# Shaping a nanobody against a DUF7662 protein

The target is a DUF7662 domain-containing protein from Bacillaceae.

Target sequence: MSRVNWSILFDFLNTKKEVSQITLTFEELEKILRNKLPESAFVYDAYWRNDKTHSQSRAWMNAGWKTIKPNPHEKKITFIR

Starting nanobody, numbered sequentially along its chain: DVQLVESGGGLVQAGGSLRVSCAASGRTSSILIMGWFRQAPGKEREFVAAIRWITGSTYYADSVKGRFTISRDSAKNTVYLQMNSLKPEDTAVYYCAASLGGYGGYSTSEKYYDYWGQGTQVTVSS

This is the structural model for those sequences.
């Protein structure tokens, strides 16, 4: 399996001009990315933290968005701006 | 903005079937959830069914599970509600709603829906 191309999330978030909060299920996010999320995304809150040392985080943060209150057990993620 | 137009309402005998439709137009590419609500005379508007647009995942109010089916035609930006085994209690104005934010997964609360149609009347006679 190829690594996740997080630029797809960057592009997706840049199209969301009309809202300041978006909640996606992991299933939706995998459809958007056309790839499976790694196991760490389902297990660790830290995977979703706003930390630019991680490529996924650079994607949403460079689009001007941040995650809030990540809880991977719920299998969804919320972005705000 | 998004515009939602319901159609297909009417009068039907108890035990019968009816399909209502909701066509979305405008900036529809941002829609994450389409849902149906209904309001009977003298009652508060209540959740009926929702579909998440990207995955097709569906959720139903307990009162309609097994009788109603929500579906979508992505090419036409249209959501349908197939209502089978109709009861007089299903008599209501049926409203289509759309969420751009996708709050709470399958949210049953009206406050999470950004756009609303004008409604279509469904009347189920005894």

Every structure and outcome here is computed, and none has been measured in a laboratory.

## The binding loops against strand and helix

Q: Binder G101 makes a backbone hydrogen bond with target T23, binder Y103 rests against target Q21, and binder G105 grazes target K76. What happens with G101P, Y103V and G105S?

A: Predicted affinity falls sharply, and no reliable complex emerges. Proline lacks a backbone NH and may disrupt the pairing with the target strand, though the other substitutions could share the blame. The starting design remains the incumbent, the best so far.

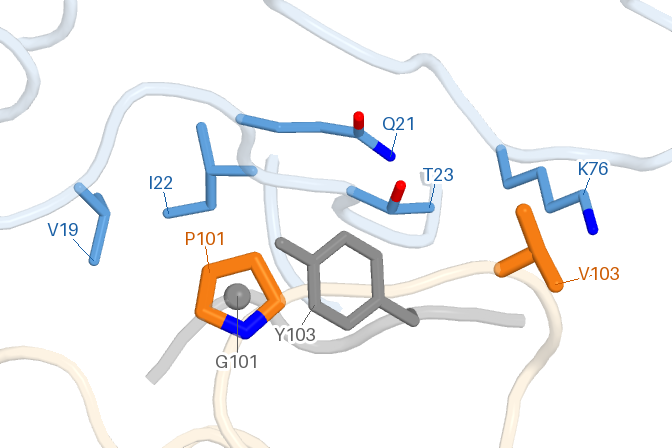
G101P and Y103V near target Q21 and T23, with old side chains gray, new ones orange and target residues blue. Each close-up shows one of several predicted models, with close polar atoms joined by dashes; a bond that most other predictions lack is treated as absent in the text.

Q: In CDR1, binder R27 forms a salt bridge with target E18, while S30 lightly touches target K16 and its neighbours, and L32 skims the target strand around L24. How does a variant with R27W, S30K and L32F fare?

A: It scores far below the incumbent, and its placement is uncertain. Losing the charge pair or adding two aromatic rings could be responsible.

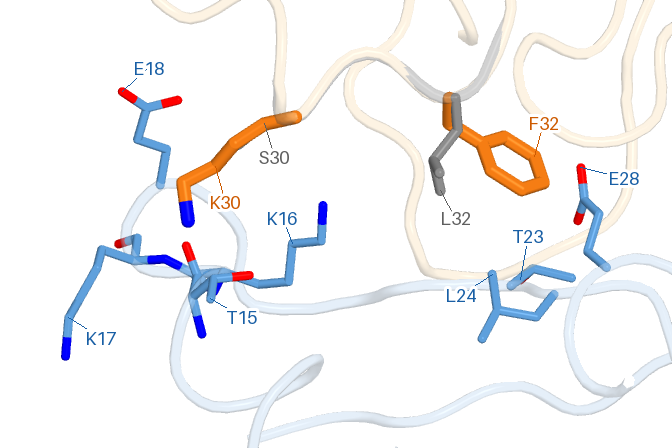
L32F and S30K, laid onto the earlier design's pose, near target K16, E18 and L24.

Q: Binder R52, in CDR2, hydrogen-bonds to the target's T23 backbone, lies against its T25 and forms a salt bridge with its E28. What if R52Y accompanies the CDR1 substitutions R27H and L32N?

A: Predicted binding is much weaker, with no dependable pose. Both salt-bridging arginines are gone, plausibly a poor trade against this acidic surface.

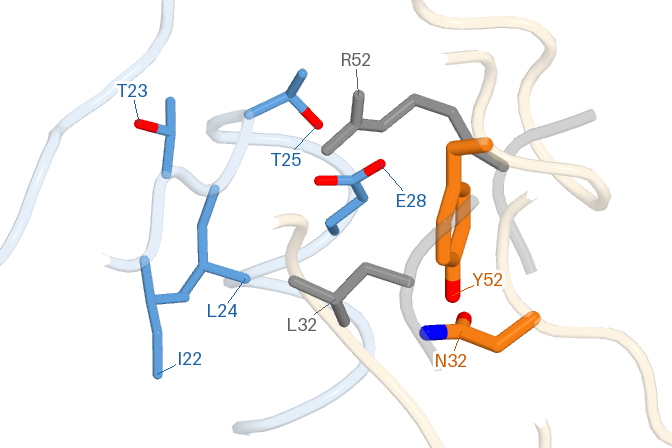
R52Y and L32N beside target T23, L24, T25 and E28.

Q: Binder I54 sits against E28, K31 and I32 of a target helix, and binder T55 against target E27 and E28. What follows from I54W and T55G, together with Y103D beside target Q21?

A: The variant comes out far behind in the prediction and cannot be placed with confidence. Tryptophan may crowd the helix, and glycine has no side chain to lay on it, but neither is tested alone.

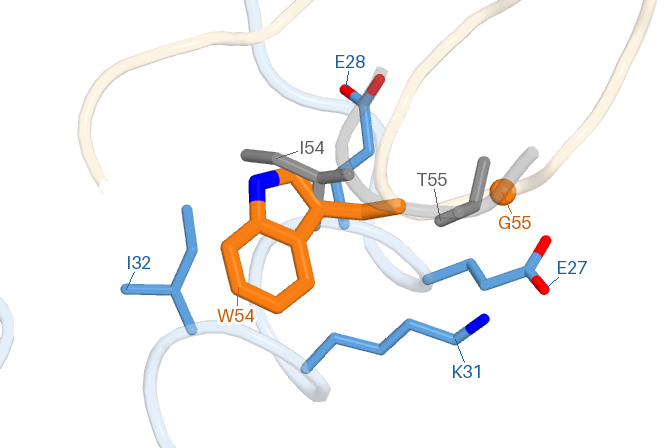
I54W and T55G at target E27, E28, K31 and I32.

Q: R27N replaces the binder's salt bridge partner for target E18, S57D alters a faint contact with target E27, and G101S adds a side chain opposite target T23. What is their combined effect?

A: Predicted affinity rises, and all three substitutions enter the incumbent. Binder N27 hydrogen-bonds to target E18, and S101 keeps the backbone bond to target T23. Serine may steady the loop, being less flexible than glycine, but no single substitution can be credited. The gain comes despite like charges lying close together: binder D57 near target E27, and binder D1 near target E18.

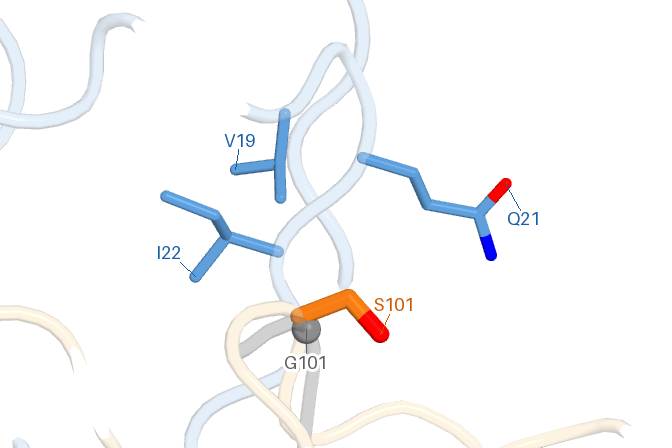
G101S beside target V19, Q21 and I22.

## Along the target strand

Q: Binder S101 meets target T23 through its backbone. What does S101I do on its own?

A: Predicted binding is weaker. The isoleucine keeps the backbone bond and adds contact with target V19, but binder L100 loses its packing against target E18. A bulkier, branched side chain may gain its contact by shifting its neighbour.

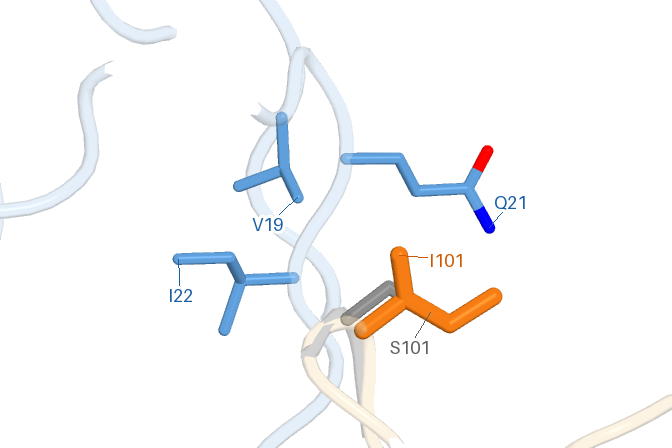
S101I beside target V19, Q21 and I22.

Q: In the incumbent, binder L32 nestles against target L24. How does L32F compare?

A: This substitution alone is predicted to be very damaging, leaving no trustworthy pose. Both side chains are hydrophobic, so shape is the likely issue: a rigid ring may not fit where leucine does.

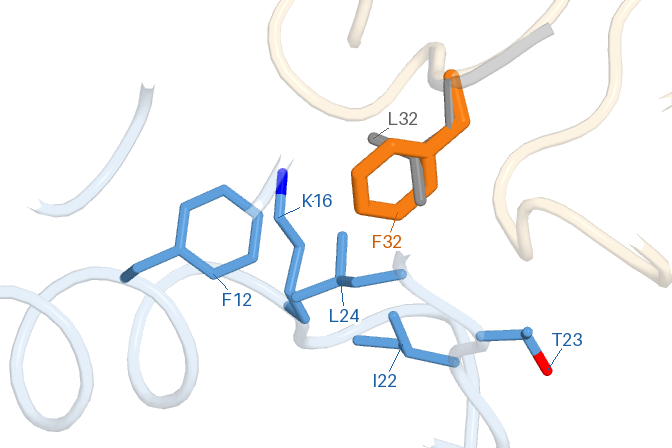
L32F among target F12, K16, I22 and L24.

Q: Binder R52 spans target T23, T25 and E28, binder T55 touches target E27 and E28, and binder L100 leans on target E18. What comes of R52N, T55N and L100M?

A: The variant scores far below the incumbent, with its position unresolved. Asparagine is probably too short to span strand and helix as arginine does, although the other substitutions may also matter.

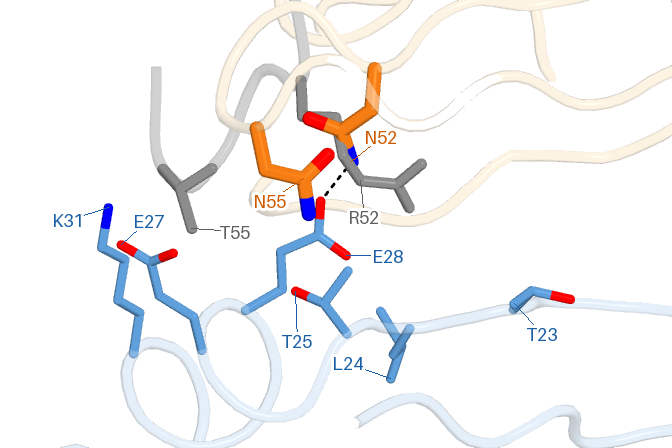
R52N and T55N near target T23, T25, E27 and E28.

Q: What if R52T alone replaces that arginine, with its bonds to target T23 and E28?

A: Predicted affinity falls. The threonine only brushes target E28, and a new hydrogen bond from binder S101 to the target's Q21 backbone does not make up the difference. Arginine's reach and hydrogen bonding seem valuable here.

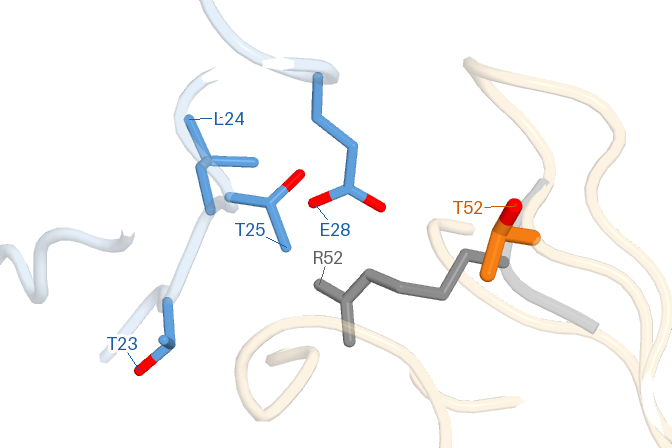
R52T facing target T23, L24, T25 and E28.

## CDR2 and the target helix

Q: Binder S30 grazes target K16, while binder I54 and T55 cover target E27, E28, K31 and I32. Where do S30E, I54W and T55W leave the design?

A: It comes out far behind in the prediction, without a credible docking arrangement. Adjacent tryptophans may be too bulky to lie against the helix, and the part played by S30E is unknown.

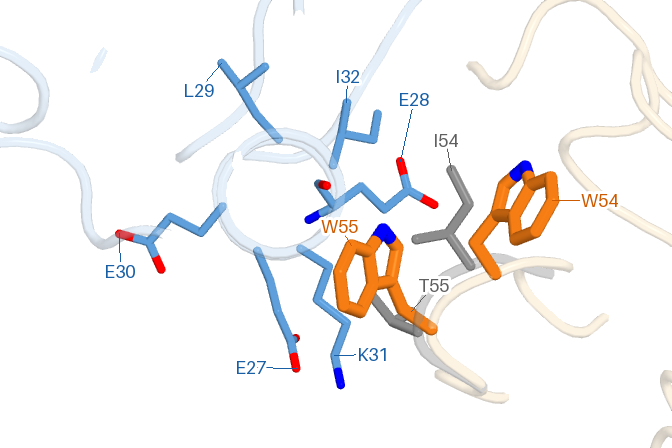
T55W and I54W, laid onto the earlier design's pose, along target E27 to I32.

Q: Binder T55 rests on target E27 and E28. What is the effect of T55Y by itself?

A: Predicted binding is much weaker, and the contacts cannot be read reliably. The likely reason is that a large, rigid ring does not fit between loop and helix.

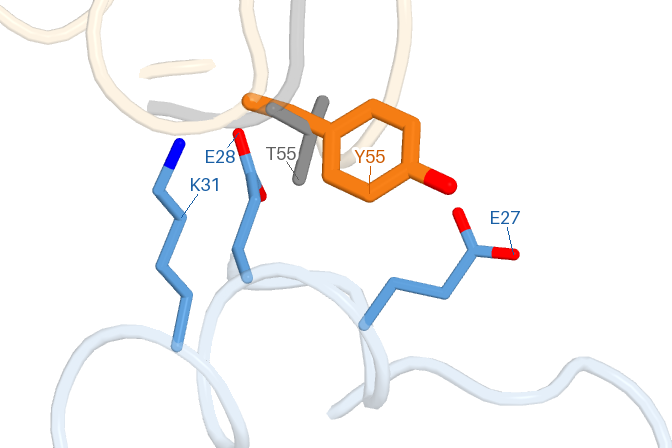
T55Y beside target E27, E28 and K31.

Q: And T55L, at the same contact with target E27 and E28?

A: This substitution is predicted to be advantageous and joins the incumbent. Leucine keeps both contacts and reaches target K31, probably lying along the hydrocarbon stems of these charged side chains. Elsewhere, binder N27 and S30 hydrogen-bond to the target's K17 backbone, binder L100 moves from target E18 to V19, and binder R52 loses its packing and salt bridge with target E28. The gain may therefore reflect a wider adjustment.

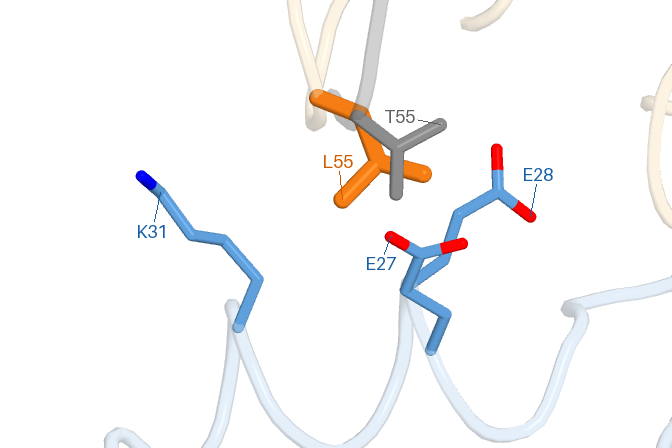
T55L beside target E27, E28 and K31.

## The helix face and CDR3

Q: Binder N27 now bonds to the target's K17 backbone, I54 contacts target F12, E28, K31 and I32, and L100 touches target V19. How do N27S, I54H and L100I perform together?

A: Predicted affinity falls steeply, and no clear binding mode remains. A polar histidine may be ill suited to the hydrophobic target residues F12 and I32, though its effect is not isolated.

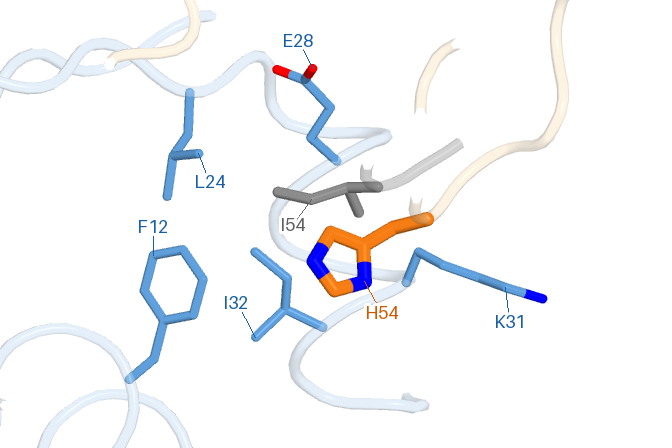
I54H among target F12, L24, E28, K31 and I32.

Q: Binder G104 skims target T23, T25 and K76, and binder G105 just reaches target T25. What happens when G104P and G105L are combined with I54Y on the helix face?

A: The variant scores far below the incumbent and finds no convincing pose. Tyrosine could crowd the helix, or CDR3 could need the backbone freedom of its glycines.

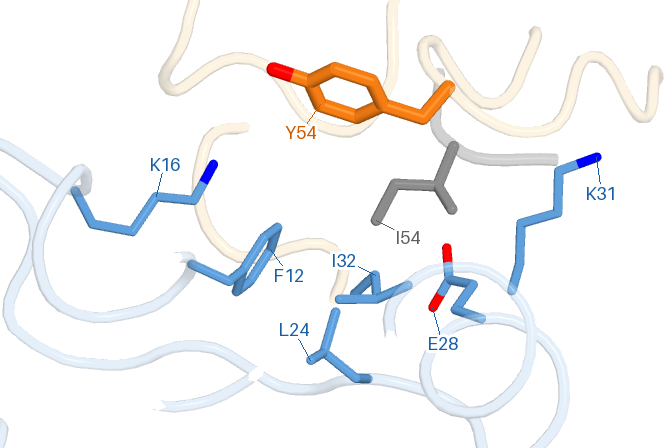
I54Y, laid onto the earlier design's pose, near target F12, E28, K31 and I32.

Q: Binder L55 lies across target E27, E28 and K31. What does L55W bring?

A: It is predicted to be severely damaging, and the complex becomes uncertain. As with tyrosine, this suggests room for a modest side chain but not a large aromatic one.

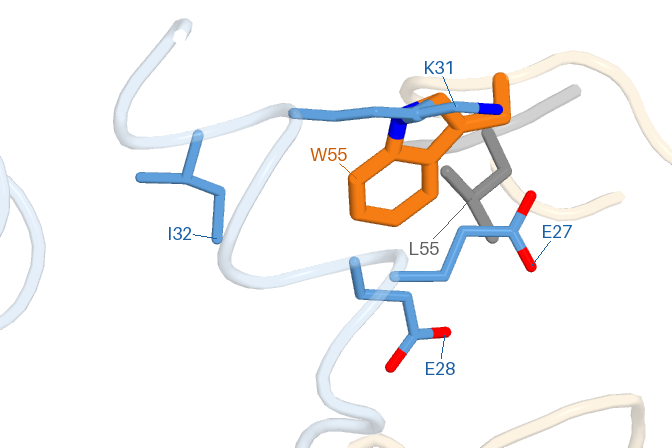
L55W beside target E27, E28, K31 and I32.

Q: Binder L32 lightly touches target F12, K16, I22 and L24, S101 pairs with target T23, and Y103 now grazes target T23 and K76. What results from L32F, S101Y and Y103P?

A: Predicted binding is far weaker, with no reliable geometry to inspect. L32F, damaging alone in an earlier prediction, may be enough to explain this, and bulk at binder position 101 could add to it.

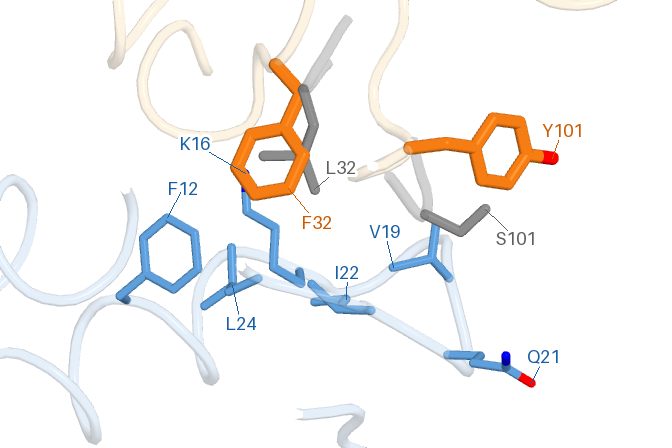
S101Y and L32F near target F12, V19, Q21 and L24.

Q: L55Y changes the binder's contact with target E27, E28 and K31, while Y103V and G104N change its light contacts around target T23 and K76. How does this variant compare?

A: It comes out far behind in the prediction, its orientation in doubt. That agrees with the result for T55Y, although the CDR3 substitutions may contribute.

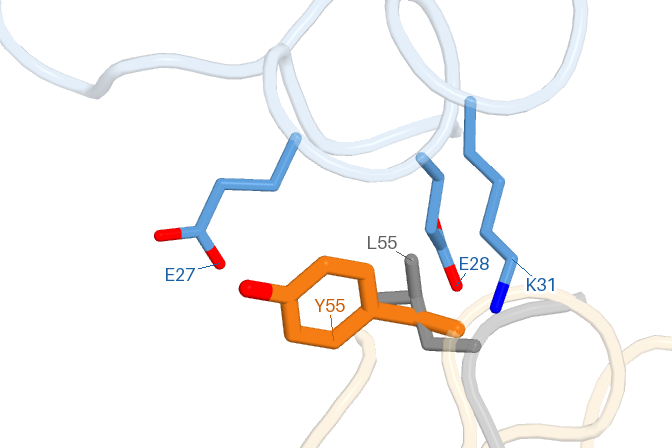
L55Y beside target E27, E28 and K31.

Q: L55T returns threonine to that helix contact, Y103Q replaces the tyrosine grazing target T23 and K76, and Y106P alters a binder residue with no steady target contact. What do they do together?

A: Predicted affinity rises, and the variant becomes the incumbent. Binder T55 touches target E27, E28 and K31, and Q103 settles against target Q21. Binder R52 hydrogen-bonds to the target's T23 backbone and packs against its T25 and E28, while the bonds to target K17 and the contact between L100 and target V19 are lost. Binder P106 still has no steady contact, so any effect may come through loop shape. The contacts do not reveal which substitution drives the gain.

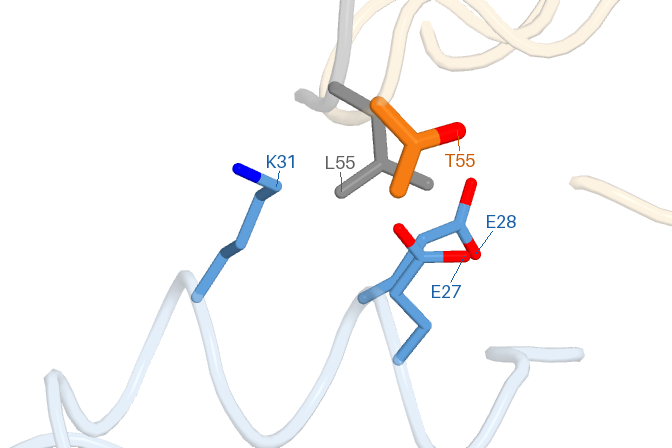
L55T beside target E27, E28 and K31.

## The whole interface

This last variant is the best overall and scores far above the starting design in the prediction. It carries R27N, S57D, G101S, Y103Q and Y106P, with position 55 back to threonine.

Final sequence: DVQLVESGGGLVQAGGSLRVSCAASGNTSSILIMGWFRQAPGKEREFVAAIRWITGDTYYADSVKGRFTISRDSAKNTVYLQMNSLKPEDTAVYYCAASLSGQGGPSTSEKYYDYWGQGTQVTVSS

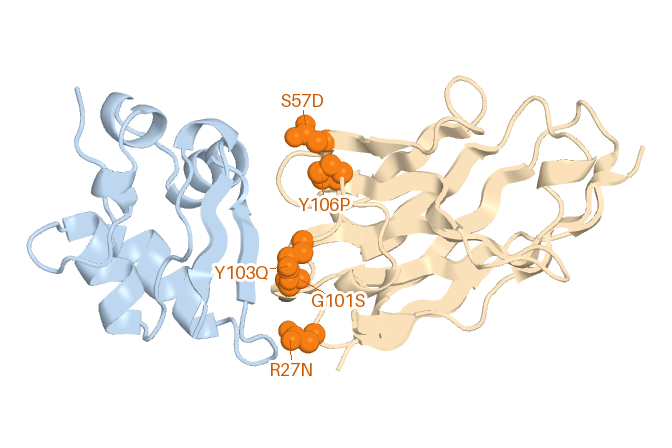
The final complex, with the target pale blue, the binder pale orange and side chains that differ from the start as orange spheres.

Along the target strand, the predictions favor arginine at binder position 52, which in the confidently modelled final complex links the target's T23 backbone to a salt bridge with its E28. They also favor a small residue such as serine at binder position 101, pairing backbone to backbone with target T23. Glutamine at 103 fits against target Q21, while target E18 takes hydrogen bonds from binder N27, Y115 and the D1 backbone, with L100 packed alongside. The support for N27, S101 and Q103 over the starting residues comes only from combined substitutions.

On the target helix, the predictions favor compact side chains: isoleucine at binder position 54, and threonine or leucine at 55. The clearest things to avoid are large aromatics at 55, phenylalanine at 32, isoleucine at 101 and shortening R52 to threonine. Rings at 54 also look unfavorable, though they appear only alongside other substitutions. As modelled, this target rewards backbone pairing and close, modest packing over added bulk.